# Designing a nanobody against a Halomonas plasmid-related protein

The target was a plasmid-related protein from Halomonas, or possibly one domain of it: MKDTKLSLEESLLNKYGPLLTMPQLADLLHRSPDGLRIALQSRQPYTEEINKAKLKIGRRVYFRASQIAELLNSDRLCGDRG

The starting nanobody, numbered sequentially like the target, was: QVQLVQSGGGLVQAGGSLRLSCAASVRISSLSTIGWYRQAPGKQRELVADIVGKGLIFYADSGKGRFTISRDNAKNTVYLQMNRLKPEDTAVYYCHAYDPLDKSRTAWGQGTQVTVSS

Predicted starting complex, target first:
């Protein structure tokens, strides 16, 4: 049933909304929020791409769902280039 | 419900290589995390490596530089290539699938013993 199958972006929007919080992104990536926060301080290709999706609104950090969806669909961002 | 069937373990000399395989009974969501954990006797199960989506790969320090995770979407299978094996790599290795959209599709494989002799 191709019409009942959501795109990756649609799935993220339905589950989390257009902006993911740090805990929501951690849940998506099967990480603790603290573990994700530490990993995002590293300079690796995948963490750099995740940080490009980052949006600060006041003191709060969010991640644009559309950009996270693009990252998860990309096979060129292996962690082996860290 | 997803079933994960593992293969490829065994006994190998130190310095040798093994490739572990994990085949899923159904197609796994592109949002799912699939990875490998290991548990040595008397120790906690620990992450070795995982793939999130199509290309977001993480390696634990214990196997970094020696282990390579990959997936073959056509075969619905994930692999762990383990090179330059050491006696401390001896453990039961488990495949794990995590689906953030449908936690009922989260599953563990049956485990495979890897034994590295000196």
């Amino acid at each position: 049933m191709k019409d009942t199958k959501l795109s990756l972006e649609e799935s993220l929007l339905n589950k989390y909304g257009p902006l993911l919080t740090m805990p929501q992104l951690a849940d998506l990536l099967h990480r603790s929020p603290d573990g994700l926060r530490i990993a995002l301080q590293s300079r690796q290709p995948y963490t750099e791409e995740i940080n490009k999706a980052k949006l600060k609104i006041g003191r709060r950090v969010y991640f644009r769902a559309s950009q996270i969806a693009e990252l998860l669909n990309s096979d060129r961002l292996c962690g082996d280039r860290g | 419900q997803v079933q994960l069937v593992q293969s490829g373990g065994g006994l190998v000399q130190a310095g040798g290589s093994l490739r572990l395989s994990c085949a899923a009974s159904v197609r796994i969501s592109s949002l799912s995390t699939i990875g490998w954990y290991r548990q040595a006797p008397g120790k906690q199960r620990e992450l070795v490596a995982d793939i999130v989506g199509k290309g977001l790969i993480f390696y634990a320090d214990s196997g970094k530089g020696r282990f390579t995770i990959s997936r073959d979407n056509a075969k619905n299978t994930v692999y762990l290539q383990m090179n330059r094996l050491k006696p401390e790599d001896t453990a039961v290795y488990y495949c794990h699938a995590y689906d953030p959209l449908d936690k009922s599709r989260t599953a563990w494989g049956q485990g495979t013993q890897v034994t590295v002799s000196s």

Nothing here was measured: all structures and effects on binding are a model's predictions.

## F58Y and L101F

In the starting binder, F58 of CDR2 lay against the target's R31 and Y46, and L101 of CDR3 touched its K15. The mutant ranked far better and became the incumbent.

Y58 now met the target's A39, Q44 and Y46, while F101 spread across its L8, S11, L12, K15 and L28. Binder Y59 and K64 gained hydrogen bonds to target Q44 and R43. An aromatic ring plausibly covered the largely nonpolar helical patch better than leucine, though either swap could have contributed.

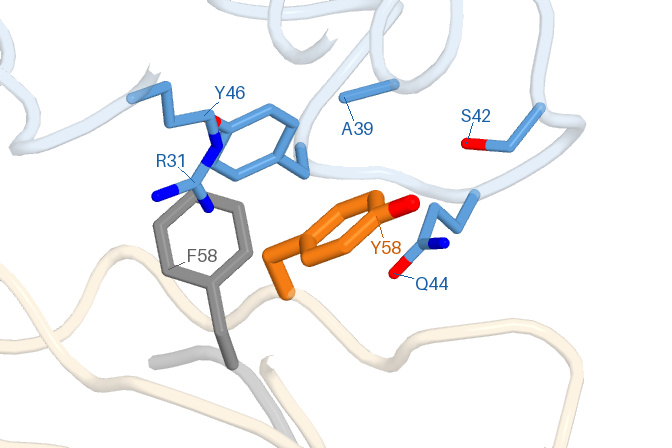
F58Y beside target R31, A39, Q44 and Y46, with the old side chain gray, the new one orange and the target's residues blue. Dashes in these pictures mark polar contacts in a single prediction; the description keeps to bonds found in a majority of the models.

## D50Q and Y98D

Binder D50, in CDR2, formed a salt bridge with target R31. Y98, in CDR3, hydrogen-bonded to the side chain and backbone of target D27 and rested against H30. Predicted binding was greatly reduced.

Q50 found hydrogen bonds to target Y46 and the L29 backbone, but D98 only grazed D27 and H30. Losing a charge pair while bringing one carboxylate near another probably outweighed the new bonds.

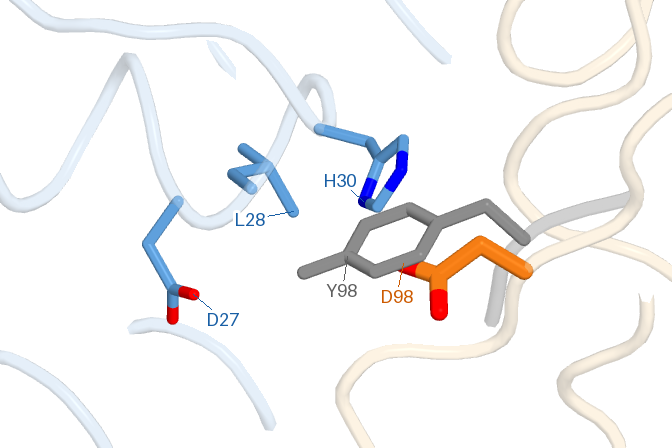
Y98D with target D27, L28 and H30.

## Y98I and F101V

These swaps put branched aliphatic residues in place of two CDR3 rings: Y98, bonded to target D27, and F101, on the patch around target L12. The result was a much poorer predicted binder.

It could not be placed reliably on the target. Isoleucine has no hydroxyl and valine has little reach, so both contact sites may have suffered.

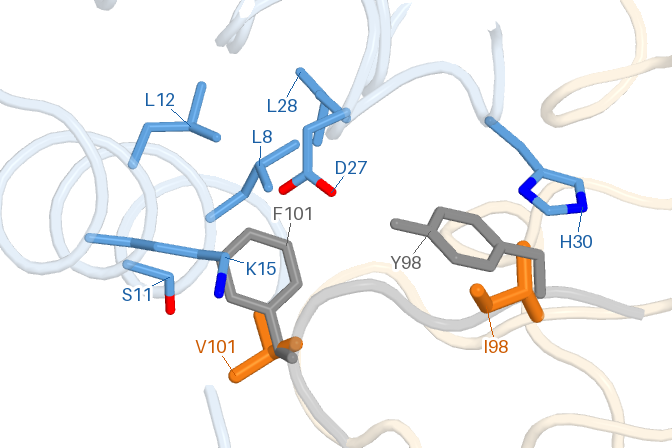
F101V and Y98I laid onto the earlier design's pose, with target L8, L12, K15, D27 and H30.

## R27K and V52A

The binder's R27, in CDR1, had no lasting target contact, while V52, in CDR2, touched target L29 and L72. This mutant ranked better and took over as incumbent.

K27 also stayed clear, and A52 hardly reached the two leucines. Elsewhere, binder Y37 and K64 gained hydrogen bonds to target H30 and S42. A smaller residue at 52 may have let the surfaces settle together, but its effect was not separated from that of R27K.

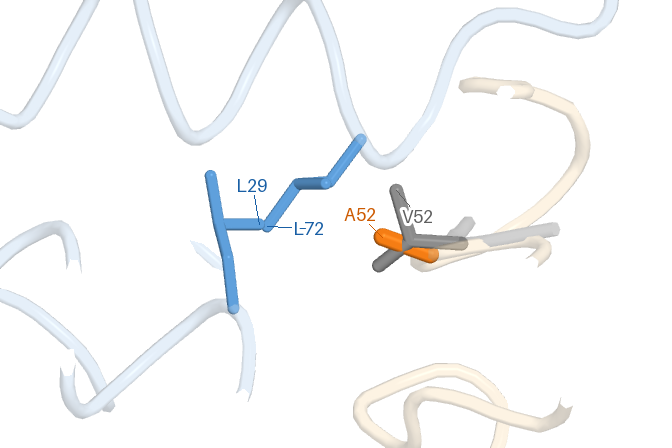
V52A with target L29 and L72.

## Y58S and P100I

Binder Y58 leaned on target A39, Q44 and Y46. P100, in CDR3, touched target L28 and hydrogen-bonded through its backbone to K15. The pair ranked far worse than the incumbent.

No dependable binding arrangement emerged. Serine would leave most of the ring's space empty, and replacing proline may have loosened the CDR3 loop.

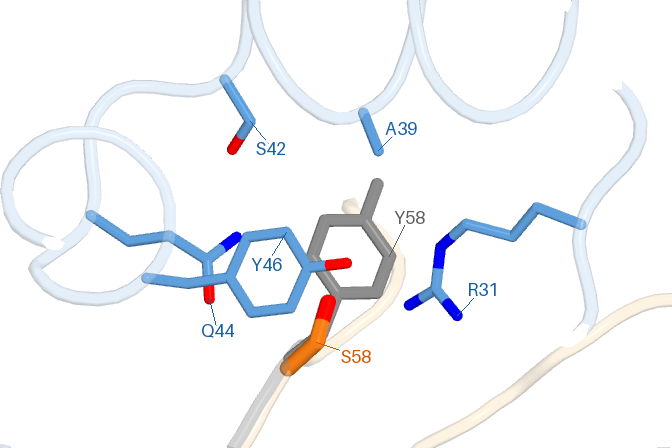
Y58S laid onto the earlier design's pose, near target A39, Q44 and Y46.

## G53I and Y59N

Within CDR2, G53 just brushed target L72, while Y59 touched target D80 and made a backbone hydrogen bond to Q44. Predicted binding fell sharply.

The binder shifted. I53 reached target L28 and L72, but N59 held no steady contact, and binder K54 lost its backbone bond to L72. Bulk at a former glycine may have displaced CDR2, although the loss of Y59 could also have mattered.

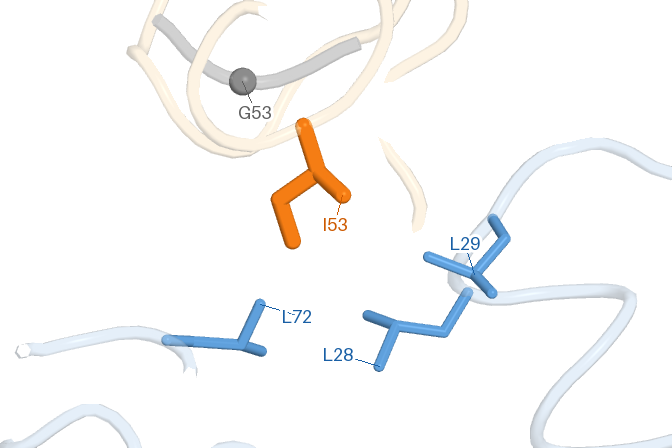
G53I with target L28, L29 and L72, the old binder laid onto the new pose.

## L31Y and I57V

Binder L31, in CDR1, touched target L8, and I57, in CDR2, only skimmed target Q44 and Y46. The mutant was a poorer predicted binder.

Both replacements kept those contacts, but framework residue K64 lost its hydrogen bonds to target S42 and R43. That loss may have contributed, though the contacts did not show how either swap caused it.

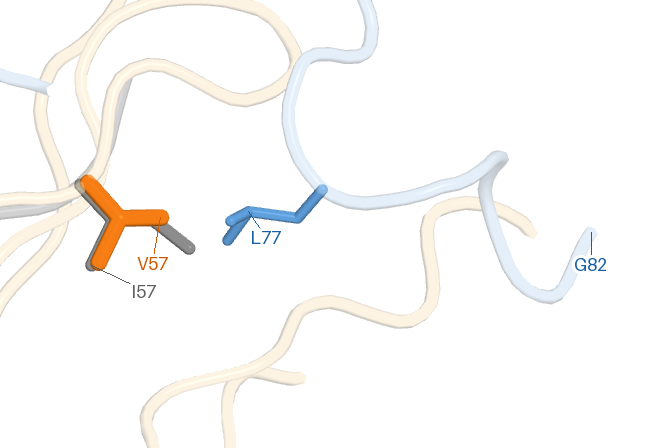
I57V with target L77 and G82.

## L56V and Y58G

L56, in the binder's CDR2, nestled among target Y46, I50, L71 and L72, and nearby Y58 covered A39, Q44 and Y46. Shrinking both reduced predicted binding greatly.

The mutant's position on the target was uncertain. Valine is shorter than leucine and glycine has no side chain, so much of the nonpolar contact made by CDR2 was probably gone.

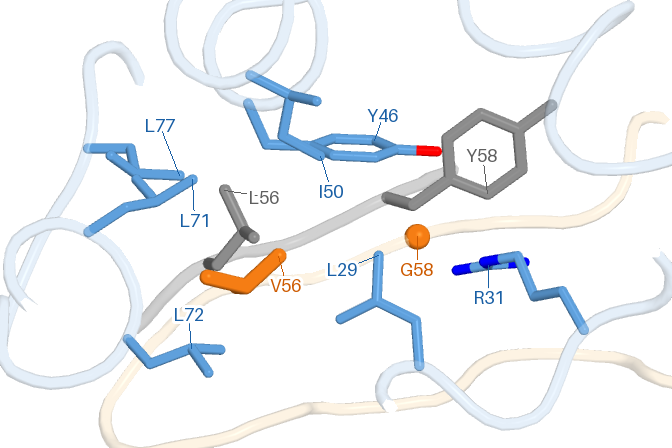
L56V and Y58G with target Y46, I50, L71 and L72.

## Y58T and Y98N

Here small polar residues replaced two binder tyrosines, Y58 beside target Y46 and Y98 at target D27 and H30. The mutant ranked far below the incumbent.

No trustworthy complex was obtained. Threonine and asparagine can form hydrogen bonds, but they likely lacked the reach and flat surface of the rings.

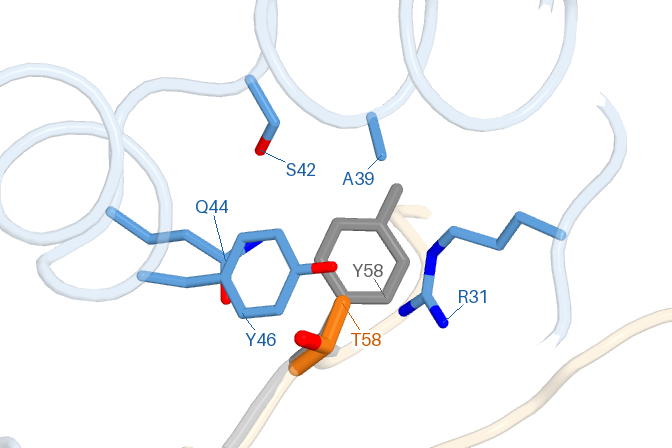
Y58T laid onto the earlier design's pose, near target A39, Q44 and Y46.

## S32T and F101W

Binder S32, in CDR1, had no steady partner, and F101 at this stage touched target S11, K15 and L28. Predicted binding improved, and both swaps were carried forward in a new incumbent.

T32 remained out of contact. W101 covered target L8, S11, L12, K15 and L28 and hydrogen-bonded to the S11 backbone. Tryptophan offers both a broad ring and an NH donor, making it the likelier source of the gain, although an indirect effect of T32 was not excluded.

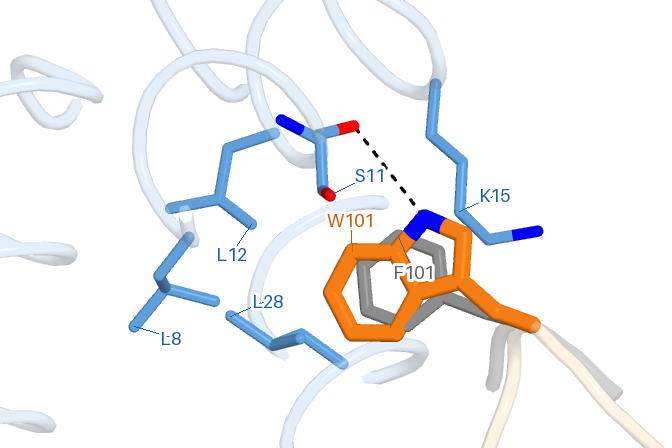
F101W with target L8, S11, L12, K15 and L28.

## G55P and I57V

In CDR2, G55 made no regular contact with the target, and I57 lightly touched its Q44 and Y46. This combination ranked worse.

The contacts were essentially unchanged and offered no explanation. Proline may have strained a turn suited to glycine. However, I57V had now appeared in two poorer mutants and could have carried a cost of its own.

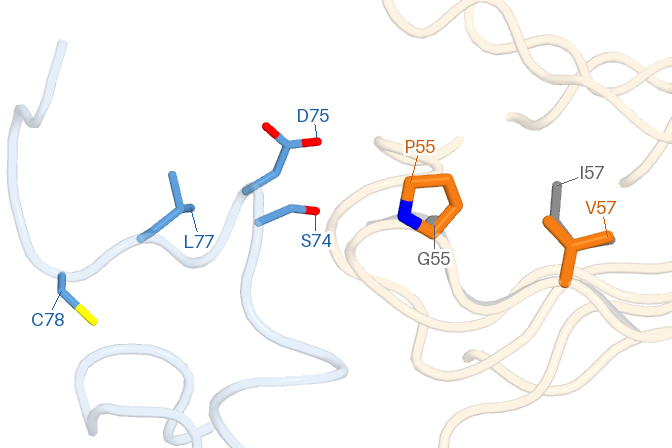
I57V and G55P with target S74, D75, L77 and C78.

## Y58F and W101L

These swaps restored the starting residues at binder position 58, which touched target A39, Q44 and Y46, and at 101, which spanned the helical patch and bonded to S11. The mutant was a far poorer predicted binder.

F58 returned to target R31 and Y46, and L101 reached only S11 and K15. Binder Y59 and K64 lost their bonds to target Q44 and R43. This roughly reversed the first mutant's gains, suggesting that at least one of the two positions mattered greatly.

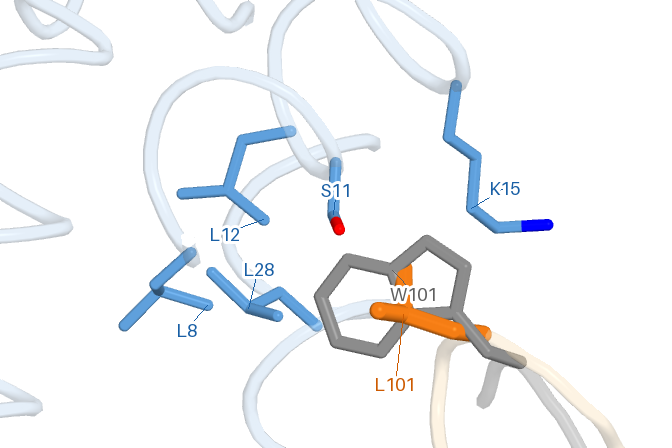
W101L with target L8, S11, L12, K15 and L28.

## L31F and D50W

By now binder L31 had no stable target contact, while D50 still paired with target R31. With aromatic residues at both positions, predicted binding dropped steeply.

The binder adopted a different pose, with W50 against target P18 and L19 and F31 still uninvolved. A bulky, neutral ring probably could not stand in for a small acid facing arginine.

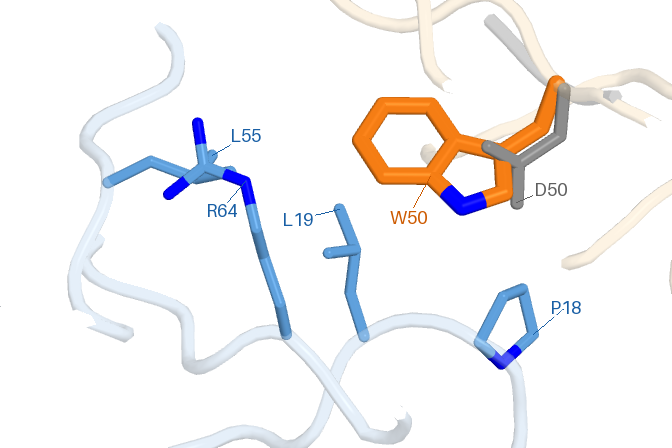
D50W with target P18, L19, L55 and R64, the old binder laid onto the new pose.

## L56S and Y58Q

Binder L56 sat among target Y46, E49, I50, L71 and L72, with Y58 on the adjoining A39, Q44 and Y46. Making both polar gave a mutant that ranked far worse.

Its placement could not be predicted with confidence. Serine and glutamine are costly to strip of water and would likely be poor partners for this mostly hydrophobic surface.

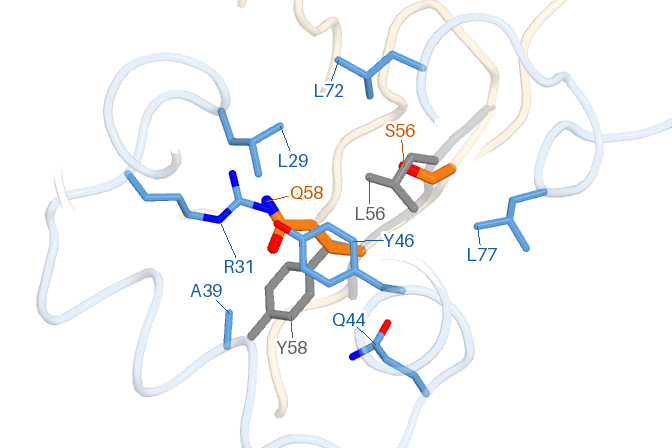
L56S and Y58Q laid onto the earlier design's pose, with target A39, Q44, Y46 and L72.

## Y58M and P100D

Methionine replaced the binder ring next to target Y46, and aspartate replaced the proline that touched target L28 and bonded to K15. Predicted binding was much reduced.

Again no reliable arrangement was found. Flexible methionine may have been a poor substitute for a flat ring, and aspartate would both free the loop and bring charge to a leucine contact.

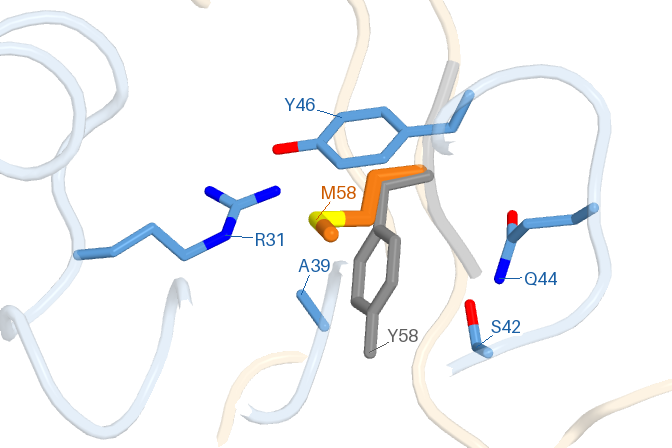
Y58M laid onto the earlier design's pose, near target A39, Q44 and Y46.

## D50A and Y98F

Binder D50 held the salt bridge to target R31, while Y98 bonded to the target's D27 backbone and lay against H30. The mutant ranked far worse.

Its binding mode was left unresolved. The ring at 98 survived, but the hydroxyl and the carboxylate at 50 were both gone, suggesting that one or both of these polar groups helped fix the binder in place.

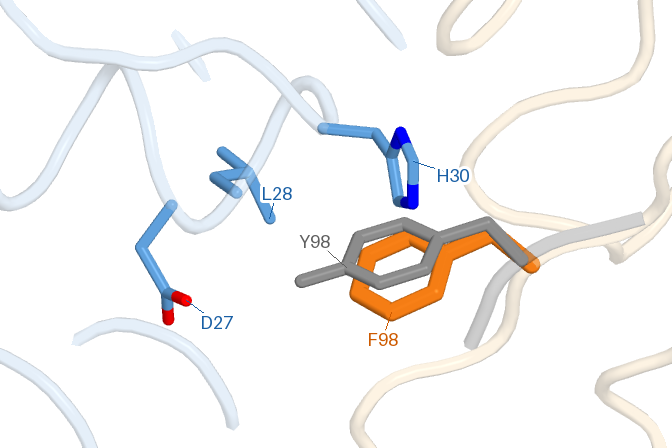
Y98F laid onto the earlier design's pose, with target D27, L28 and H30.

## G55S and Y58F

Binder G55 had no steady partner, and Y58 touched target A39, Q44 and Y46. Predicted binding was essentially unchanged, and the incumbent stayed.

S55 remained free, and F58 kept the tyrosine's contacts. The ring therefore seemed to matter more than its hydroxyl. Unless G55S masked a loss, the large drop from Y58F with W101L probably owed most to position 101.

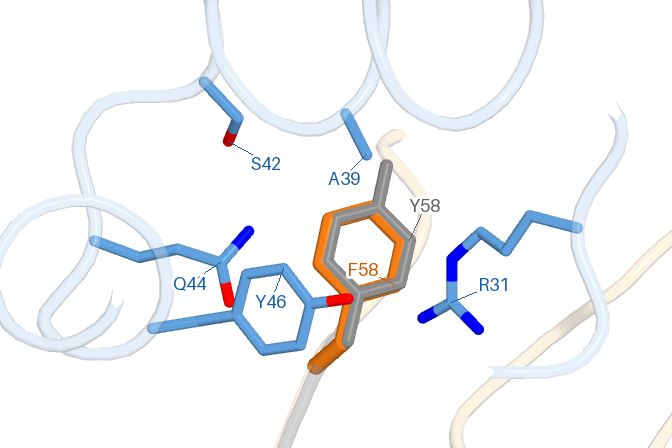
Y58F with target A39, Q44 and Y46.

## Y98N and W101F

In CDR3, Y98 engaged the target's D27 backbone and H30, and W101 covered the helical patch while bonding to target S11. A much poorer predicted binder resulted.

N98 kept only H30, and F101 covered the same patch without the hydrogen bond. Binder P100 also lost its bond to target K15, and L56 its contact with L72. Phenylalanine at 101 had served in earlier incumbents, so Y98N was the likelier main cause.

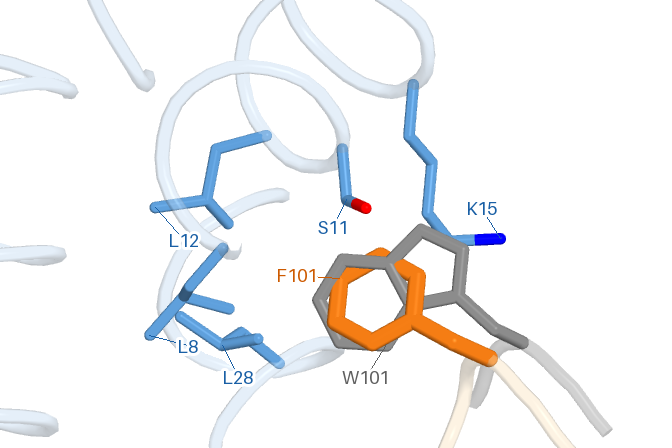
W101F with target L8, S11, L12, K15 and L28.

## H96Q and Y98T

The binder's CDR3 residues H96 and Y98 both rested on target H30, with Y98 also bonded to the D27 backbone. This mutant ranked far below the incumbent.

The binder shifted, with Q96 hydrogen-bonding to H30, T98 touching it and binder K103 forming a salt bridge with target D27. However, binder L56 lost target L71 and L72, and W101 lost its bond to S11. The new polar contacts apparently did not make up for disturbing both hydrophobic anchors.

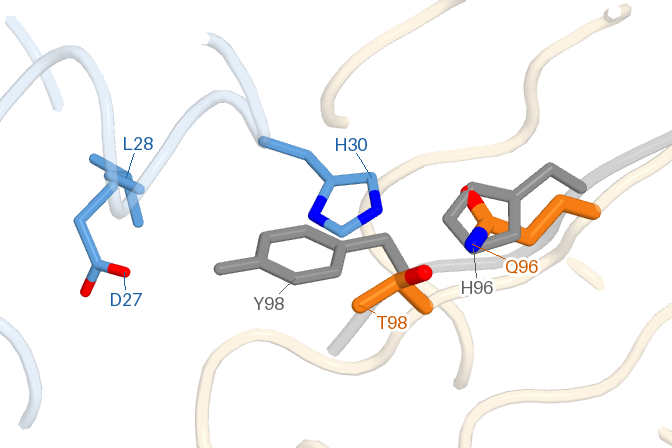
Y98T and H96Q with target D27, L28 and H30.

## The final design and what the target wants

The best design was the incumbent established by S32T and F101W: QVQLVQSGGGLVQAGGSLRLSCAASVKISSLTTIGWYRQAPGKQRELVADIAGKGLIYYADSGKGRFTISRDNAKNTVYLQMNRLKPEDTAVYYCHAYDPWDKSRTAWGQGTQVTVSS

It carried R27K, S32T, V52A, F58Y and L101W relative to the start, ranked far better, and had a confidently predicted interface.

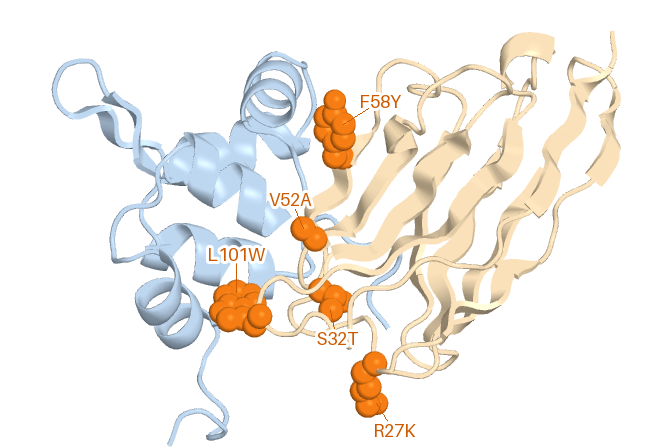
The final complex, with the target pale blue, the binder pale orange and the side chains that differ from the start as orange spheres.

Because swaps came in pairs, the preferences at single positions were inferences. The predictions favored a large aromatic residue at binder position 101, preferably tryptophan, over target L8, S11, L12, K15 and L28, with proline beside it at 100. In CDR2 they favored leucine at 56 against target Y46, I50, L71 and L72, and tyrosine or phenylalanine at 58 against A39, Q44 and Y46.

Between these patches, they favored aspartate at binder 50 for target R31, tyrosine at 98 for the D27 backbone and H30, and retaining H96 beside H30. Hydrogen bonds from binder K54, Y59 and K64 to target L72, Q44 and R43 completed the interface.

Small residues at binder 52 and 53 were compatible with the best designs, and conservative changes at 27 and 32 were tolerated. The predictions argued against shrinking the hydrophobic anchors or making them polar, removing the acid at 50, and replacing Y98 or P100.